# Designing an antibody against a rotifer glutaredoxin

The target is mitochondrial glutaredoxin-2 from Bdelloidea, a member of a family of small redox proteins.

Target sequence: MALNSSLSAADHIQKLIHDYPVVIFSKSNCPYCNKAKKILSKYTLDNKYYVLELNQLSNTDEYQTELQKLTNDRTVPRIFIDGKCIGDEEDLENLEKTGDLKKQLEAIKDL

Starting antibody Fv: VH: QITLKESGPTLVKPTQTLTLTCTFSGFSLFNDDAAVSWIRQPPGKALEWLASILWDDDKYNNPSLKSRLTVTKDTSKNQVVLTMTNMDPVDTATYYCARGFDDSSSRGLFRVWGQGTLVTVSS VL: DIQMTQSPSSLSTSVGDRVTITCRASQGISDKLAWYQQKPGKAPKLLIYAADFLQSGVASRFSGSGSGTDFTFTISSLQPEDVATYFCQQYKSPPYTFGQGTKLEIK

The site includes the target's K27 loop, the helix from P31 to K38, a loop around R74, and helices bearing D61 and E90. Binder residues are marked VH or VL, and unmarked residues belong to the target. Numbering runs sequentially along each chain.

All structures and outcomes here come from computation rather than experiment. Each mutant is built on the baseline, the best design so far, and compared with it.

## CDR-H3 and its neighbours

Problem: What does VH R99Q + VH D103S, removing opposite charges from CDR-H3, do to the starting design?

Solution: The mutant ranks higher and becomes the baseline. The starting antibody cannot be placed reliably on the target, and neither new residue makes a lasting contact, so the contacts leave the gain unexplained.

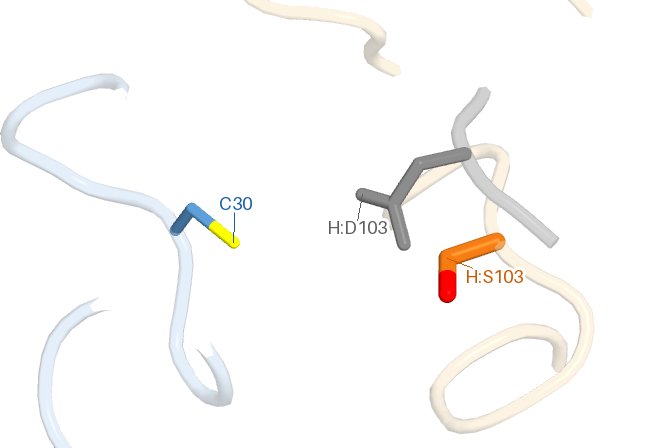
VH D103S near target C30, with the old side chain gray, the new one orange and the target blue. Throughout, dashed lines are the polar contacts of just the one model drawn; a bond that most other predictions lack is treated as absent in the text.

Problem: How does VH L29S + VH S105I + VL Y49V fare, spanning CDR-H1, CDR-H3 and the framework?

Solution: It ranks higher, and all three mutations carry forward. VH I105 extends the serine's packing on Y32 to D88 and E90. VL V49 still lies against P31, without the tyrosine's hydrogen bond to its backbone. VH position 29 has no stable contact either way. The antibody also shifts, bringing VH W55 onto R74 and VH D102 into a salt bridge with K27 while shedding CDR-H1 contacts. This mutant alone cannot apportion the credit.

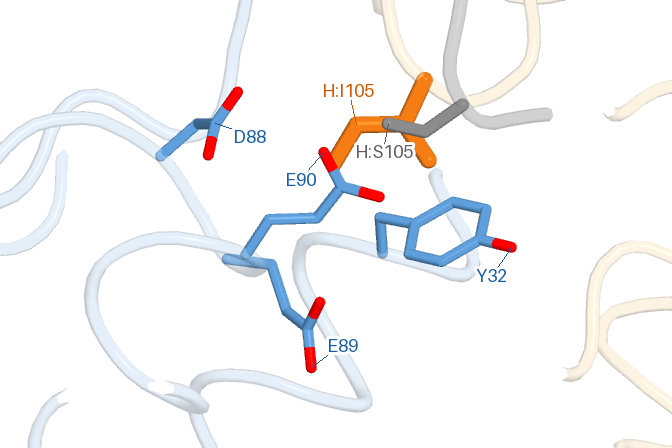
VH S105I with target Y32, D88, E89 and E90.

Problem: What about VH F101M + VL V49I + VL Y91L, in CDR-H3, the framework and CDR-L3?

Solution: This combination ranks lower. VH position 101 moves from P31 to N29 and C30, and VL I49 reaches Y32 as well as P31. VL L91 only grazes Y32, where the tyrosine both packs and hydrogen-bonds. Losing that ring and hydroxyl is a plausible cause, though it is not isolated.

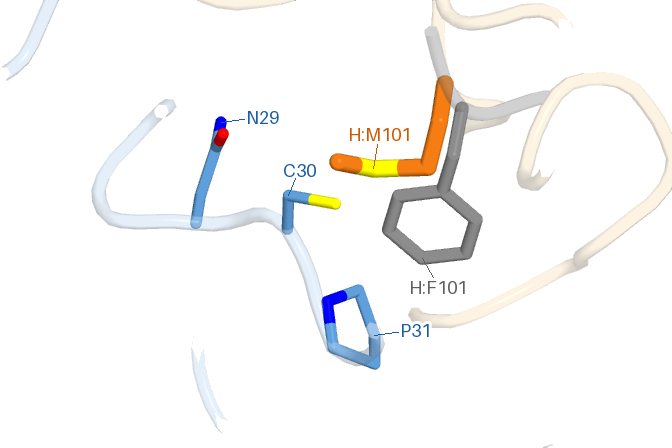
VH F101M with target N29, C30 and P31.

Problem: What happens when VH I105Y puts an aromatic ring in CDR-H3?

Solution: The design ranks lower. Tyrosine keeps the packing on Y32, D88 and E90 and adds hydrogen bonds to both acids, while VH D102 loses its bond to Q64. The new bonds may not repay the cost of displacing water from the carboxylates.

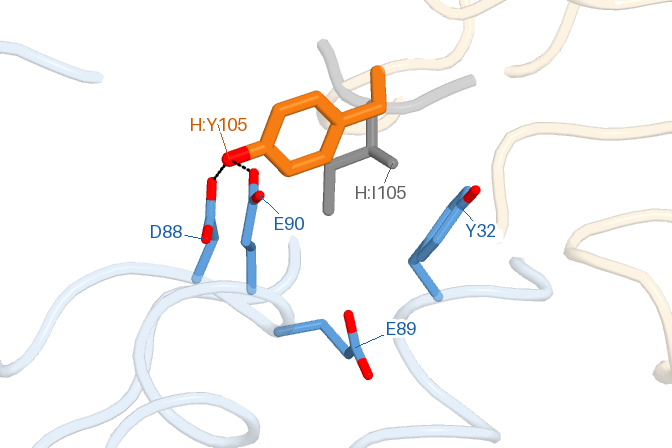
VH I105Y with target Y32, D88, E89 and E90.

## Across CDR-H2, CDR-H3 and the VL loops

Problem: Does ring size matter in CDR-H2, as in VH W55F?

Solution: The mutant ranks about the same, so tryptophan stays. Either ring rests against R74, suggesting that the smaller aromatic face is enough for this arginine.

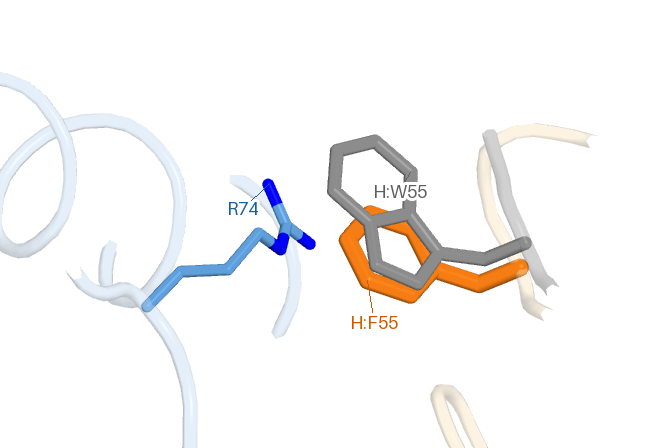
VH W55F with target R74.

Problem: Where does VH F101I + VL A50W, in CDR-H3 and CDR-L2, land?

Solution: It ranks far lower. In the baseline, VH F101 touches P31 and VL A50 fits against Y32 and K35, whereas the mutant has no dependable placement. Tryptophan may be too bulky for the alanine's space, but the lost phenylalanine could also contribute.

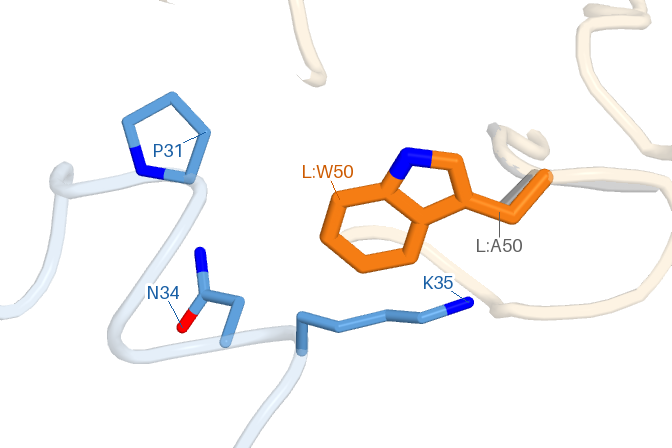
VL A50W with target P31, N34 and K35, the old binder overlaid on the new pose.

Problem: What if VH I105S restores the original serine?

Solution: The reversion ranks lower. Serine keeps Y32 but gives up D88 and E90. The salt bridge from VL K32 to E90 also goes, as does the hydrogen bond from VH S103 to the V76 backbone. This isolates a benefit of isoleucine, which seems to fit where serine is too short and tyrosine too large or polar.

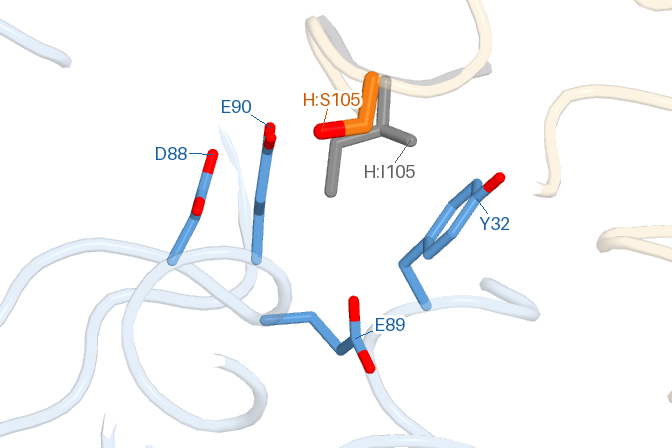
VH I105S with target Y32, D88, E89 and E90.

Problem: How does CDR-H3 respond to VH F101V + VH D102W + VH S106L?

Solution: The result ranks far lower, and its position on the target becomes uncertain. The replaced residues supply, respectively, packing on P31, polar links to K27 and Q64, and packing on Y32. Any of these changes could be responsible.

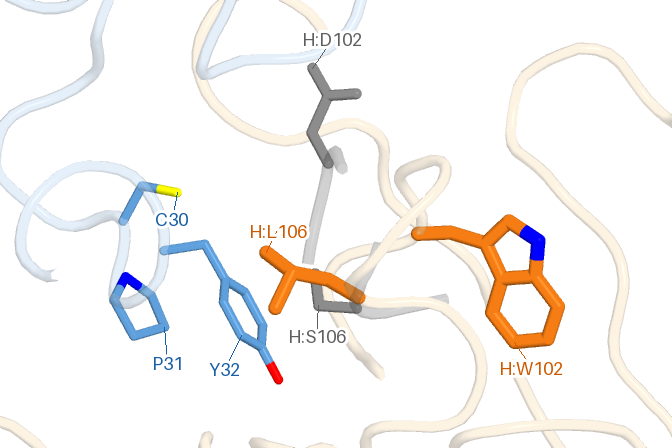
VH D102W + VH S106L with target C30, P31 and Y32, the old binder overlaid on the new pose.

Problem: What follows from VH F101Y + VL F53D + VL Y91G, in CDR-H3, CDR-L2 and CDR-L3?

Solution: This mutant also ranks far lower. VH Y101 keeps P31 and adds N29, but VL D53 merely brushes the helix where phenylalanine covers P31 and N34, and VL G91 lets go of Y32. Like charges also approach: VH D32 nears D61, and VL D31 nears E89. Lost aromatic packing and repulsion may both contribute.

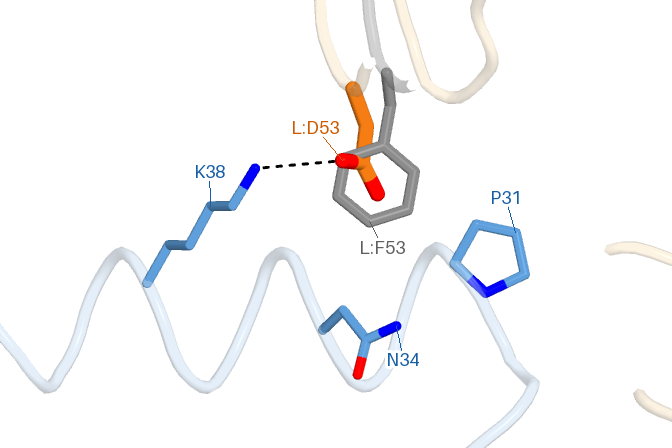
VL F53D with target P31, N34 and K38.

## The base of CDR-H3, and CDR-H1

Problem: What is the effect of VH R111V, near the end of CDR-H3?

Solution: It ranks far higher and is the new baseline. Arginine only skims N29, whereas valine sits against P31, a compact nonpolar partner for the proline ring. Nearby, VH Q99 gains a hydrogen bond to N29 and VH F101 reaches K27. VH D33 takes over the K27 salt bridge from VH D102, which also releases Q64. The gain probably reflects both the direct packing and this rearrangement.

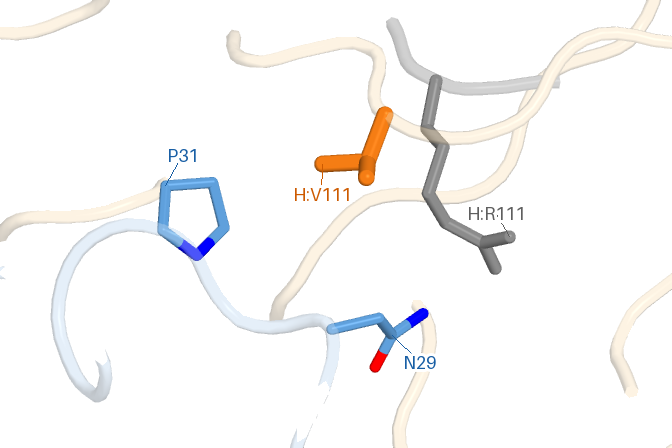
VH R111V with target N29 and P31.

Problem: How does VH N31L, a nonpolar swap in CDR-H1, compare?

Solution: Its rank is essentially unchanged, and asparagine stays. Leucine drops the contact with D61, while VH D33 picks up Q64 and VH S106 picks up Y32. The D61 contact appears dispensable or easily offset.

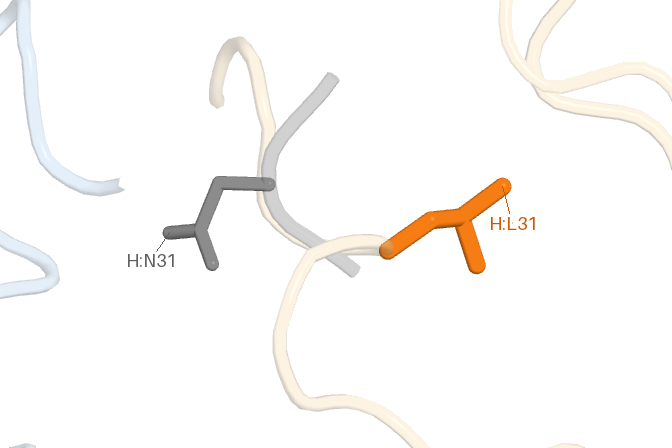
VH N31L, the old binder overlaid on the new pose, with no target residue near enough to draw.

Problem: And VH F101G, which removes a CDR-H3 side chain?

Solution: Glycine ranks lower. Phenylalanine spans K27, N29, C30 and P31, and glycine holds none of them. Contacts from VH Q99 to N29, VH S103 to T75 and VH I105 to D88 also disappear. New salt bridges, VH D33 to R74 and VH D102 to K27, apparently cannot replace the ring's packing.

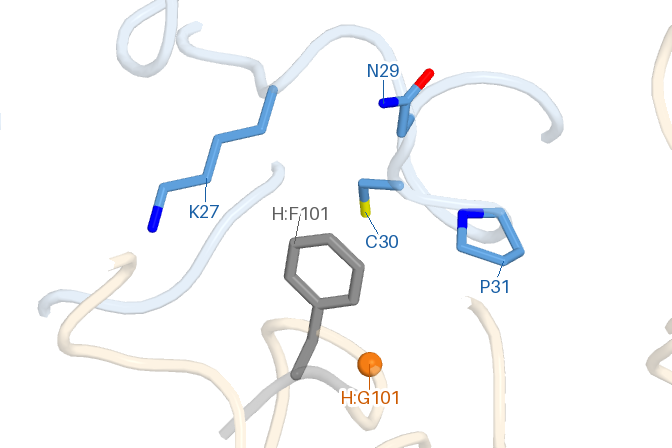
VH F101G with target K27, N29, C30 and P31.

## The VH loops and CDR-L2

Problem: What comes of VH F30R + VH D33E + VH L109K, in CDR-H1 and CDR-H3?

Solution: Together they rank far lower. VH position 30 goes from no stable contact to grazing D61 and R74. VH E33 keeps the K27 salt bridge and adds packing there, and VH K109 lies against Y32 as leucine does. These contacts do not explain the drop, though partly burying the lysine's charge could be costly.

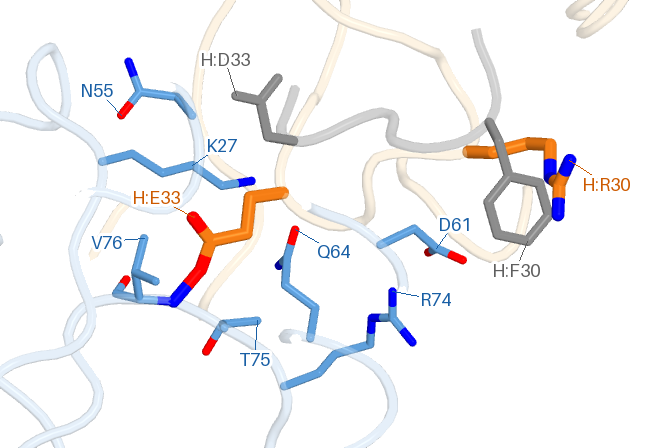
VH F30R + VH D33E with target residues including K27, D61, Q64 and R74.

Problem: How does VH D102K + VL F53W + VL Q55W rank, with a charge reversed in CDR-H3 and tryptophans in CDR-L2?

Solution: It ranks far lower and has no trustworthy docked position. In the baseline, VH D102 only brushes T75, VL F53 covers N34, K35 and K38, and VL Q55 meets P31. Crowding against that helix is one possible cause, and the reversed charge is another.

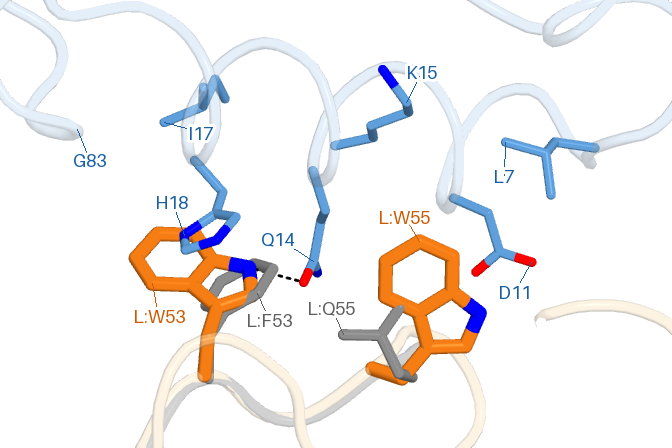
VL F53W + VL Q55W with target residues including D11, Q14, K15 and H18, the old binder overlaid on the new pose.

Problem: What does VH D33S + VH D102N + VL F53W do, removing two acids and enlarging a ring?

Solution: The mutant ranks far lower. VH S33 cannot form the K27 salt bridge, while VH N102 still just grazes T75. VL W53 keeps the phenylalanine's partners, but packing is lost between VH W55 and R74, VL A50 and K35, and VL Y91 and Y32. The missing salt bridge is a reasonable suspect, though the larger ring may also unseat its neighbours.

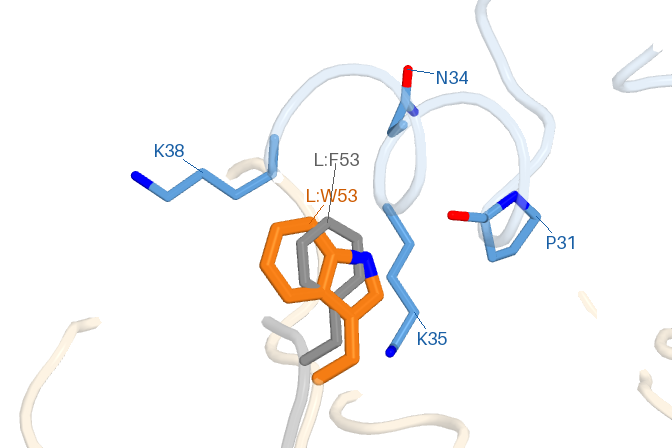
VL F53W with target P31, N34, K35 and K38.

## The whole interface

The best design carries VH L29S + VH R99Q + VH D103S + VH S105I + VH R111V + VL Y49V. It ranks far higher than the start, and its interface is predicted with confidence.

Final sequence: VH: QITLKESGPTLVKPTQTLTLTCTFSGFSSFNDDAAVSWIRQPPGKALEWLASILWDDDKYNNPSLKSRLTVTKDTSKNQVVLTMTNMDPVDTATYYCAQGFDSSISRGLFVVWGQGTLVTVSS VL: DIQMTQSPSSLSTSVGDRVTITCRASQGISDKLAWYQQKPGKAPKLLIVAADFLQSGVASRFSGSGSGTDFTFTISSLQPEDVATYFCQQYKSPPYTFGQGTKLEIK

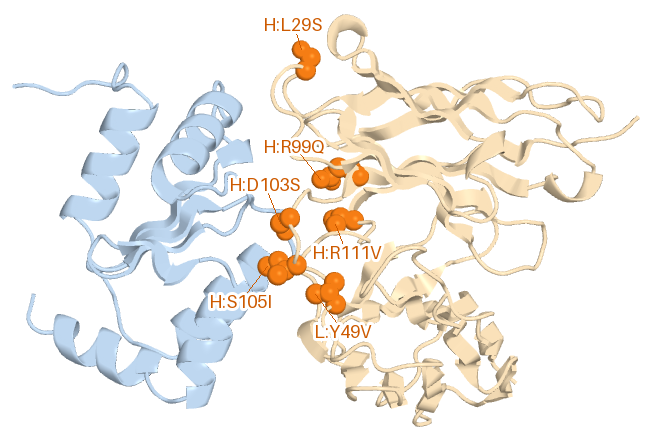
The final complex, with the target pale blue, the binder pale orange and the mutated side chains as orange spheres.

The predictions favor close, largely nonpolar packing around target P31 and Y32. Single mutations give the clearest support to a compact valine at VH 111, a phenylalanine at VH 101 along the K27 loop, and an isoleucine at VH 105 between Y32 and the acidic patch. Against R74, VH 55 accepts tryptophan or phenylalanine.

Combined mutations suggest, less firmly, keeping VL Y91 and VH L109 against Y32, an acid at VH 33 for K27, and the small VL A50 and aromatic VL F53 along the K35 helix. Designs that add tryptophan to CDR-L2, strip these aromatic contacts or put new positive charges in the VH loops rank lower. Extra hydrogen bonds and salt bridges alone do not guarantee better predicted binding.